User: The target is Protein Ves from Roseobacteraceae: MPTPWKNGGGLTREIASHSNIDDIHWRLSIADVDRDGPFSCFPGLSRILTVIEGNGMTLHTDDATLSAQPHQPLAFAGDLPVTGRLIDGPVRNFNLIFDPQHVRPSVRLHQGPQTLNLAPADHAVHCLNGTVDLNGTTLNPGDTALITSGDIYMPDKTEIICVTL

The starting binder is a nanobody, numbered sequentially: QVQLVESGGGSVQPGESLRLSCQASGRVSDLLSVAWYRQAPGKQRELVARILSDGGLIYGDSAWGRFTISRDNTRNTVYLQMTSLNVEDTAVYYCNGEPRPNRYGIRPPDYWGRGTQVTVSS

The two are predicted to dock like this:
């Protein structure tokens, strides 16, 4: 179920996570954000946030303003107190929250037409636009694959976000 | 020929959990993938989750964070663990098996179970 934010400004759905009993290693989520407001803090963790729908947002801290432009991953510390301000309407954000002592992830967006060959590693592949073929099976918009290797055939007008953990 | 038999459906209240089972007549490890689909009244059949022969997982848009697919080769069974169920999860759930291509590279039609009803109501 989607999880409403405490301030009522968004909804978050977890896609996948990995942790041991006492420690989160990483968590992937999608958040729908429809108004300005503070972000949750995650002490000891790092974040990579990507605006996948909408016109972007700015993240305001005591010292600086960070720009989360559409389709451009933005990394920042999880304990950084941040207030988000929407740019011209609501956004949908793809979030990776992780412990940098356990993982050194990458987040990359890919557009078709192309074929991607994923070397052995833990990958999360989320389909943003169009339909792609992953290891001989279909991945449609909104689907998320958790795989260790494979080939992704991406036709024209397709887009995915690939997390390597 | 592979036959797929679903079980574990039933009526539950919102917020409860169910585990669906798909038992195969042949070895499930010999399939390219096994998946759960669902079809609510008046809706098209949609992917819930798929497990690939190499262990890769695909989750459909409706299943994130609530549903987990797994395979037990010793019991020749694929499971769908559903948690935090709501009324919108009411549907017939179907097990799907994707066969390997034959020796000429032609893939036979998928195997489908008869389905198991899941009803979520207060």
């Amino acid at each position: 179920m989607p999880t409403p934010w405490k301030n009522g400004g968004g909804l978050t759905r977890e896609i996948a996570s990995h942790s041991n009993i006492d420690d989160i290693h990483w968590r992937l989520s999608i958040a729908d954000v429809d108004r300005d407001g503070p972000f949750s803090c995650f002490p000891g963790l790092s974040r990579i946030l990507t605006v996948i729908e909408g016109n972007g947002m700015t993240l305001h801290t005591d010292d600086a303003t960070l720009s989360a432009q559409p389709h451009q991953p933005l990394a920042f510390a999880g304990d950084l107190p941040v207030t988000g301000r929407l740019i011209d309407g609501p956004v949908r954000n793809f979030n990776l929250i992780f412990d940098p002592q356990h993982v050194r992830p990458s987040v990359r967006l890919h557009q078709g037409p192309q074929t991607l060959n994923l070397a052995p590693a833990d990958h999360a592949v989320h389909c943003l636009n169009g339909t792609v073929d992953l290891n001989g099976t279909t991945l449609n918009p909104g689907d998320t694959a958790l795989i260790t290797s494979g080939d992704i055939y991406m036709p024209d007008k397709t887009e995915i976000i690939c997390v390597t953990l | 020929q592979v036959q797929l038999v679903e079980s574990g459906g039933g009526s539950v209240q919102p917020g409860e959990s169910l585990r669906l089972s798909c038992q195969a007549s042949g070895r499930v490890s010999d399939l390219l993938s096994v998946a759960w689909y669902r079809q609510a009244p008046g809706k098209q059949r949609e992917l819930v989750a798929r497990i690939l022969s190499d262990g890769g997982l695909i989750y459909g848009d409706s299943a994130w964070g609530r549903f987990t697919i797994s395979r037990d080769n010793t019991r020749n069974t694929v499971y769908l663990q559903m948690t935090s169920l709501n009324v919108e999860d009411t549907a017939v759930y179907y097990c799907n098996g994707e066969p390997r291509p034959n020796r000429y590279g032609i893939r036979p039609p998928d195997y489908w179970g008869r389905g198991t009803q899941v009803t979520v109501s207060s």

Reply: All structures and binding changes here are computed predictions, unconfirmed by measurement.

User: The first trial is L57V+Y59F, in the binder's CDR2. L57 packs against target L146, and the two positions form backbone hydrogen bonds with target L146 and T144, respectively. How would you classify it?

Reply: Affinity-enhancing, by prediction, so it becomes the parent. These contacts persist, while binder W64 stops packing against target G142. Valine's preference for strands may help, but neither edit is isolated.

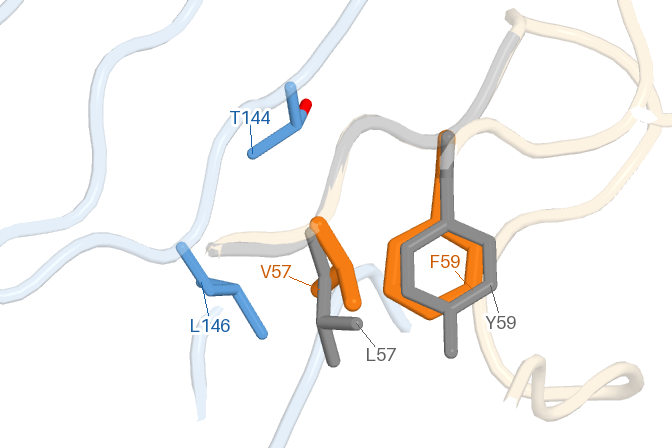
L57V+Y59F by target T144 and L146, with old side chains gray, new ones orange and target residues blue. In every panel, a dashed line is a polar contact in that particular model; the text follows the consensus of the predictions, so the two can differ.

User: Next is L32Y+R107S. L32 in CDR1 rests against target G136, whose backbone hydrogen-bonds to R107 in CDR3. Is the effect positive, negative or null?

Reply: Strongly negative in the prediction, with no reliable docking. Tyrosine may crowd that target loop, or serine may be too short to reach it.

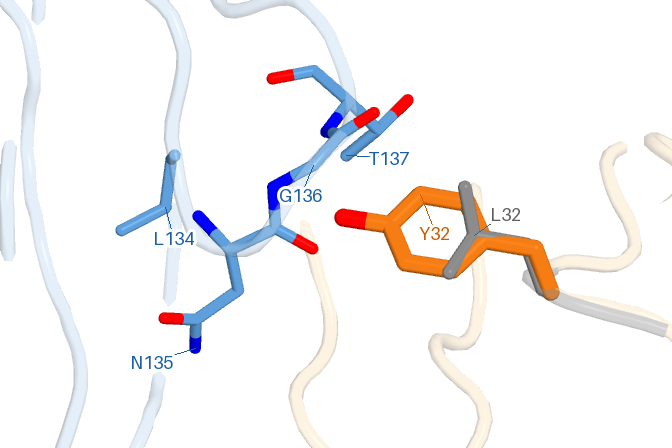
L32Y overlaid on the parent's pose near target G136 and T137.

User: F59 pairs backbones with target T144, and E98 in CDR3 hydrogen-bonds to target T137. Does F59D+E98H weaken or strengthen binding?

Reply: It greatly weakens predicted binding, leaving the pose uncertain. Aspartate suits strands poorly, and histidine may miss the hydrogen bond.

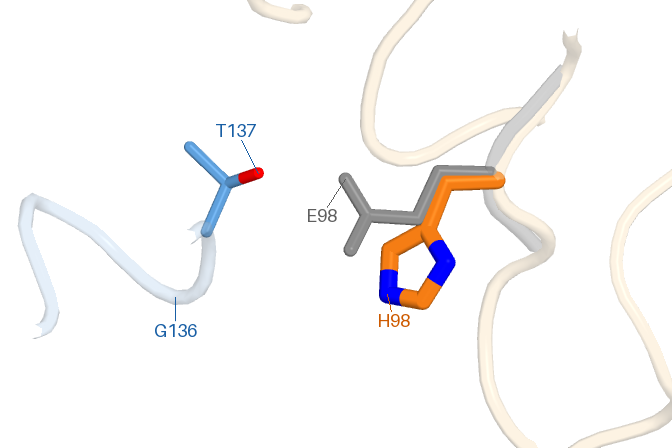
E98H overlaid on the parent's pose near target G136 and T137.

User: I58 in CDR2 packs against target L139, D143 and A145. What is the net effect of I58G?

Reply: A large predicted loss, with no dependable pose. Glycine probably leaves this largely nonpolar patch uncovered and loosens the binder's strand.

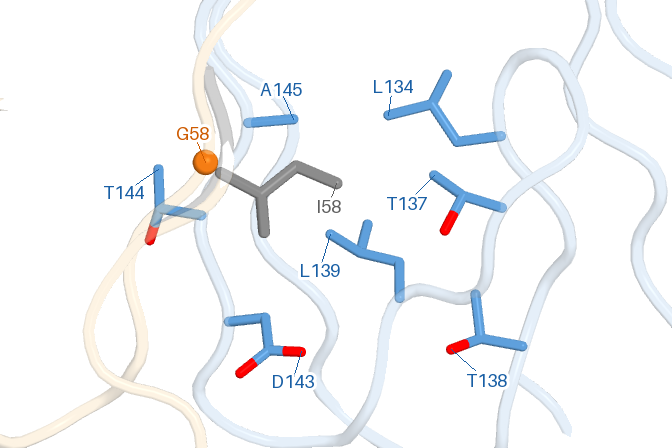
I58G overlaid on the parent's pose near target L139, D143 and A145.

User: L32S+I58H changes the residues lying against target G136 and that same patch. Does affinity go up or down?

Reply: Far down, as modelled, and no convincing complex forms. Both edits replace hydrophobic packing groups with polar ones, so either could be responsible.

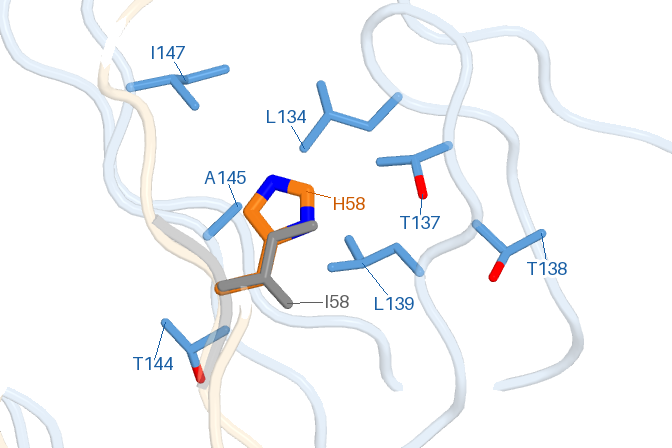
I58H overlaid on the parent's pose near target L139 and A145.

User: Is I58V+R107Q likely to strengthen binding? I58 covers the target's L139 patch, and R107 bonds to target G136.

Reply: No, binding is predicted to be much weaker, without a trustworthy pose. Valine may underfill the patch, though losing arginine's reach and charge could equally explain it.

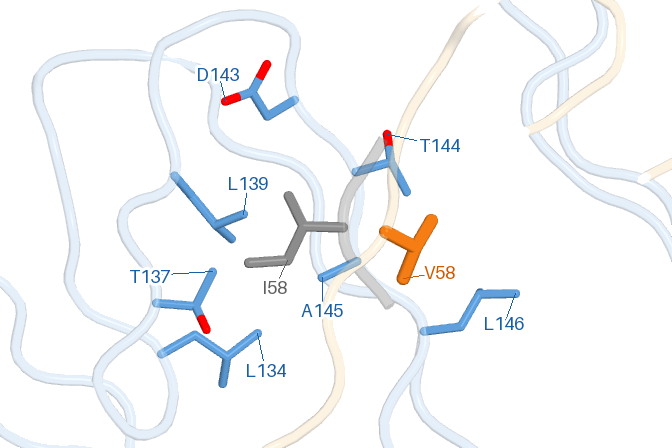
I58V near target L139, D143 and A145.

User: How would you classify L52F? This CDR2 leucine packs against target T137.

Reply: Strongly affinity-reducing in the model, which cannot place the binder with confidence. A rigid aromatic ring may fit badly where the branched leucine sits.

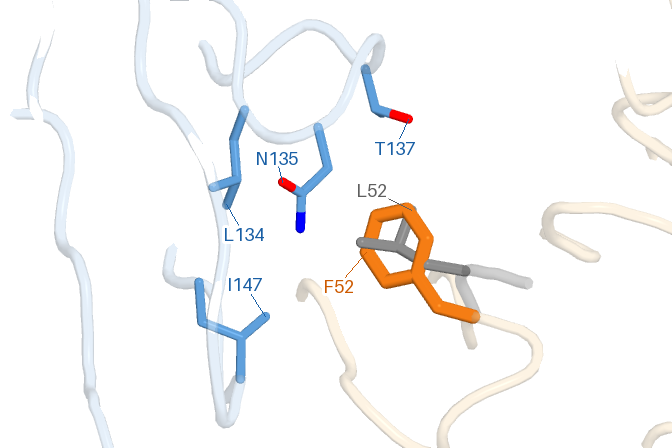
L52F near target N135, T137 and I147.

User: G56 in CDR2 only grazes target L146 and I147. Is the effect of G56F positive, negative or null?

Reply: Negative, by a wide predicted margin, with no credible pose. There may be little room here, or the loop may need glycine's backbone freedom.

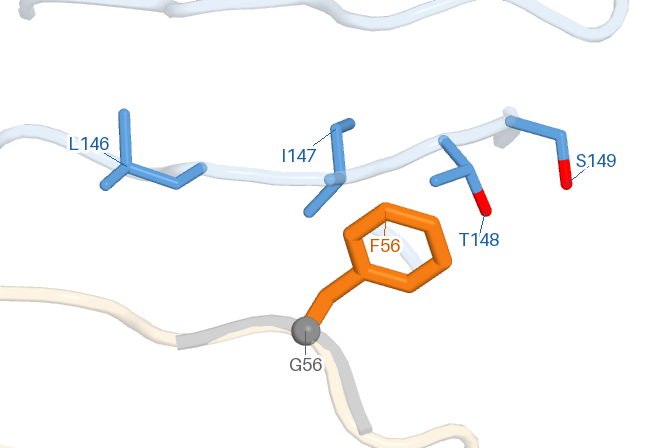
G56F overlaid on the parent's pose near target L146 and I147.

User: L32W+R107G replaces two residues that contact target G136. Does it weaken or strengthen binding?

Reply: It sharply weakens computed binding, and docking is unresolved. Tryptophan adds bulk while glycine removes the hydrogen-bonding side chain, and their effects cannot be separated.

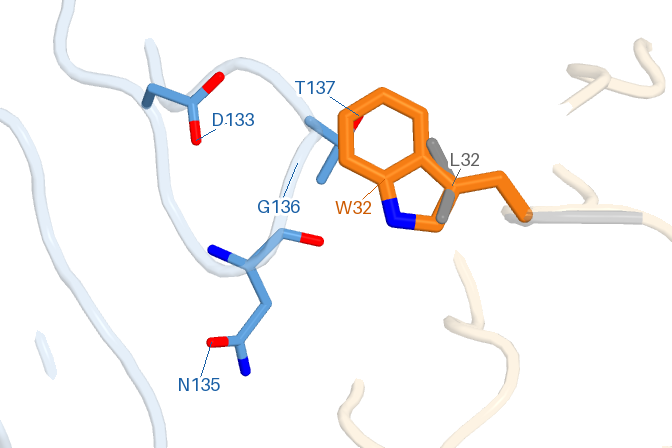
L32W overlaid on the parent's pose near target N135 and G136.

User: V57 packs against and backbone-bonds to target L146, while I106 in CDR3 has no lasting target contact. What is the net effect of V57T+I106T?

Reply: A large predicted gain, making this the parent. T57 keeps the backbone bond but loses the packing, T106 makes no steady contact, and binder L52 eases off target T137. The contacts don't explain the gain, although threonine does combine a strand-friendly shape with greater polarity.

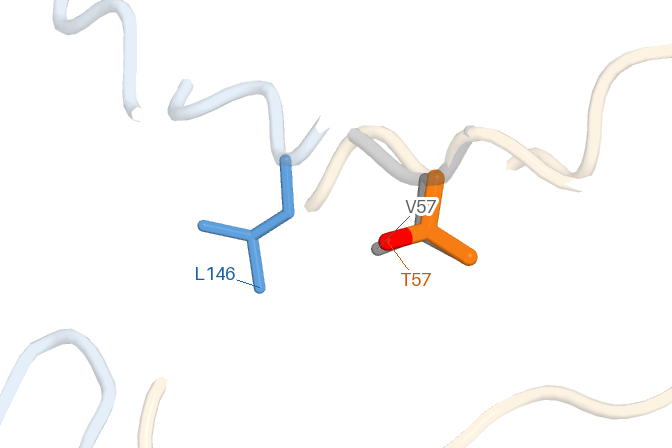
V57T beside target L146.

User: E98 hydrogen-bonds to target T137. Does E98Q push affinity up or down?

Reply: Up, by prediction, and it becomes the parent. Q98 keeps that bond and adds one to the backbone of target G136, while binder D61 stops packing against target G142. Unlike glutamate, glutamine can donate a hydrogen bond to a backbone carbonyl, which probably explains the gain.

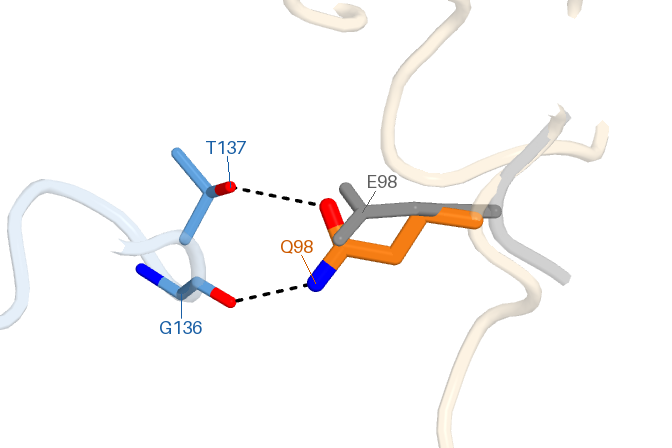
E98Q beside target G136 and T137.

User: L52 now just brushes target N135, T137 and I147, and T57 backbone-bonds to target L146. Is L52F+T57D likely to strengthen binding?

Reply: No, it is expected to weaken it greatly, and no reliable pose emerges. L52F was already damaging alone, so aspartate's share is unclear.

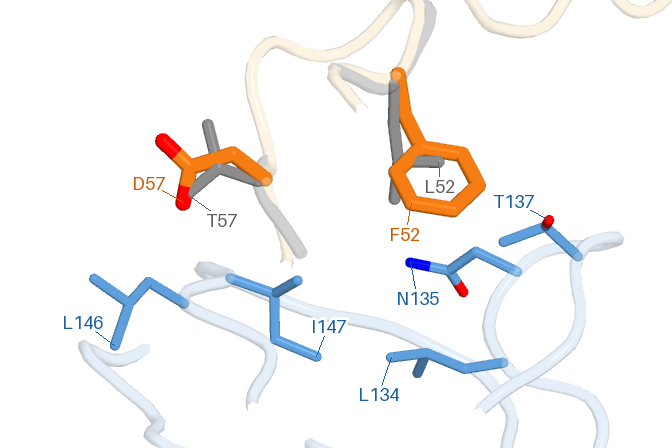
L52F+T57D overlaid on the parent's pose near target T137, L146 and I147.

User: How would you classify F59Y+R100N? F59 backbone-bonds to target T144, and R100 in CDR3 has no stable target contact.

Reply: Affinity-reducing, by prediction. Y59 keeps the bond and N100 stays unengaged. Binder D61 and R66 regain packing against target G142 and M1, respectively, so the contacts don't account for the loss.

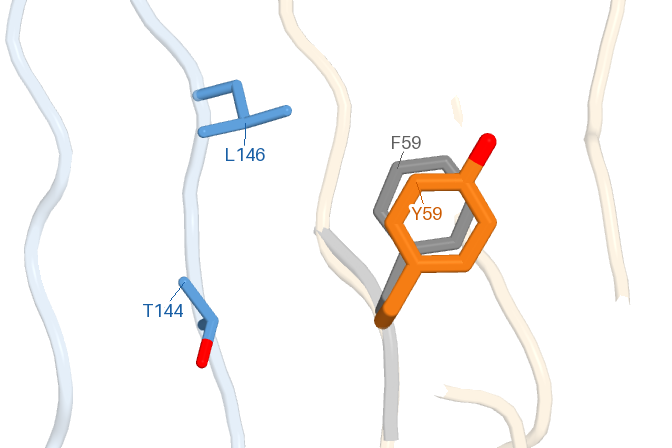
F59Y near target T144 and L146.

User: G56 skims target L146 and I147, and F59 pairs with target T144. Is the effect of G56A+F59L positive, negative or null?

Reply: Negative, as computed. A56 packs against target I147 and L59 keeps the backbone bond. Even a methyl group might strain the loop, or leucine may be a poor substitute for the ring.

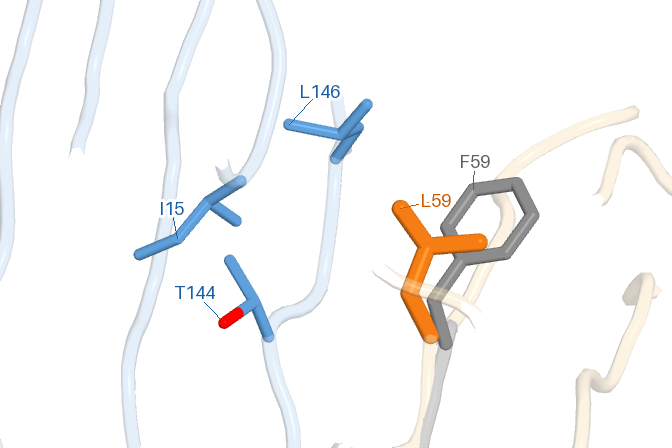
F59L near target I15, T144 and L146.

User: Does L52G weaken or strengthen binding? The leucine lightly touches target N135, T137 and I147.

Reply: It weakens predicted binding severely, with no well-defined complex. Since larger and smaller replacements both fare badly, leucine may hold CDR2 in shape despite its light contact.

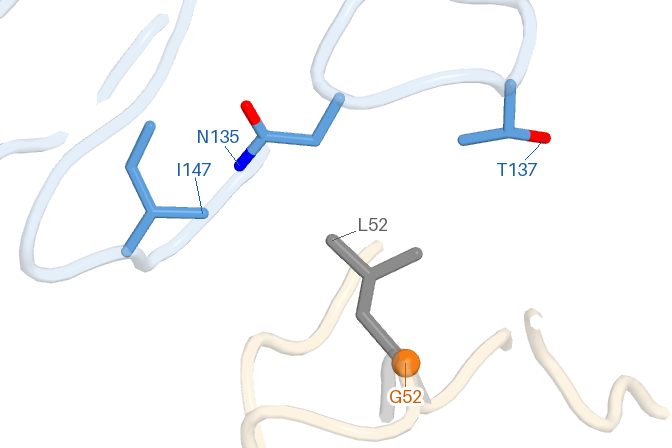
L52G overlaid on the parent's pose near target N135, T137 and I147.

User: What is the net effect of F59Y+G105R? F59 bonds to the backbone of target T144, while G105 in CDR3 makes no persistent contact.

Reply: A net predicted loss. The backbone bond survives and R105 finds no steady partner. Both trials restoring tyrosine lose ground, suggesting its hydroxyl is unfavorable, though each carries another edit.

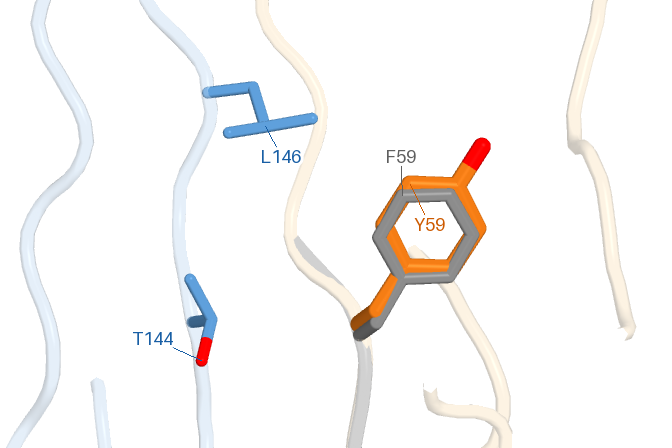
F59Y beside target T144 and L146.

User: G56 sits at the edge of target L146 and I147. Does G56E move affinity up or down?

Reply: Steeply down in the prediction, with the pose left uncertain. Charge beside nonpolar residues may add to the apparent cost of any side chain here.

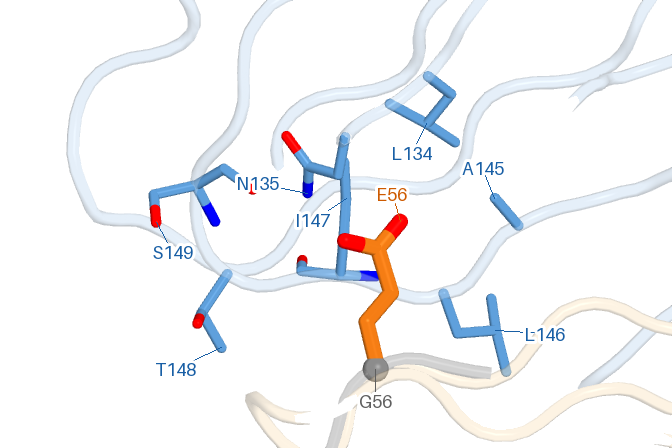
G56E overlaid on the parent's pose near target L146 and I147.

User: Which design is best overall, and what does this target want?

Reply: The best carries L57T+Y59F+E98Q+I106T relative to the start, with far stronger predicted binding and a confidently modelled interface: QVQLVESGGGSVQPGESLRLSCQASGRVSDLLSVAWYRQAPGKQRELVARILSDGGTIFGDSAWGRFTISRDNTRNTVYLQMTSLNVEDTAVYYCNGQPRPNRYGTRPPDYWGRGTQVTVSS

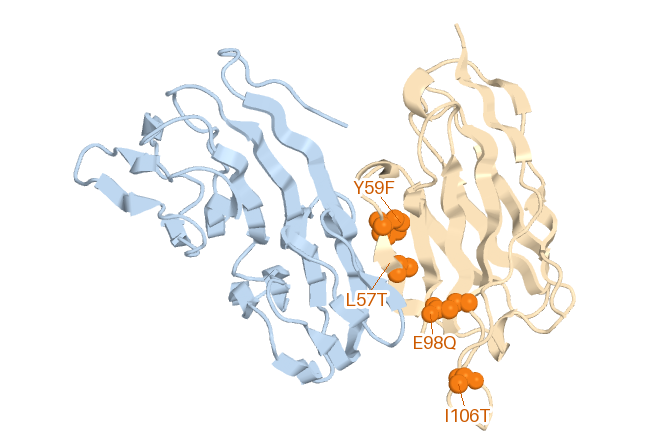
The final complex, target pale blue and binder pale orange, with changed side chains as orange spheres.

The predictions favor a CDR2 that pairs backbones with the target strand at T144 and L146. Binder T57 and F59 provide those bonds, and between them the hydrophobic I58 covers target L139, D143 and A145. Threonine and phenylalanine are the best-supported choices, though neither was introduced alone.

At target G136 and T137, they favor a neutral amide at binder position 98 that bonds to both. Binder L32 packs against target G136, and binder R50 packs against and bonds to target T137. In the binder's framework, W64 lies against target R13, I15, I30, H126 and G142, and D61 hydrogen-bonds to target R13. R50, D61 and W64 were never varied, so their importance is inferred from contacts.

On the binder, the predictions argue against bulk or charge at G56, resizing L52 and stripping the side chain from I58. Replacing L32 or R107, or putting aspartate at 57 or 59, also looks risky, though that evidence comes only from paired edits.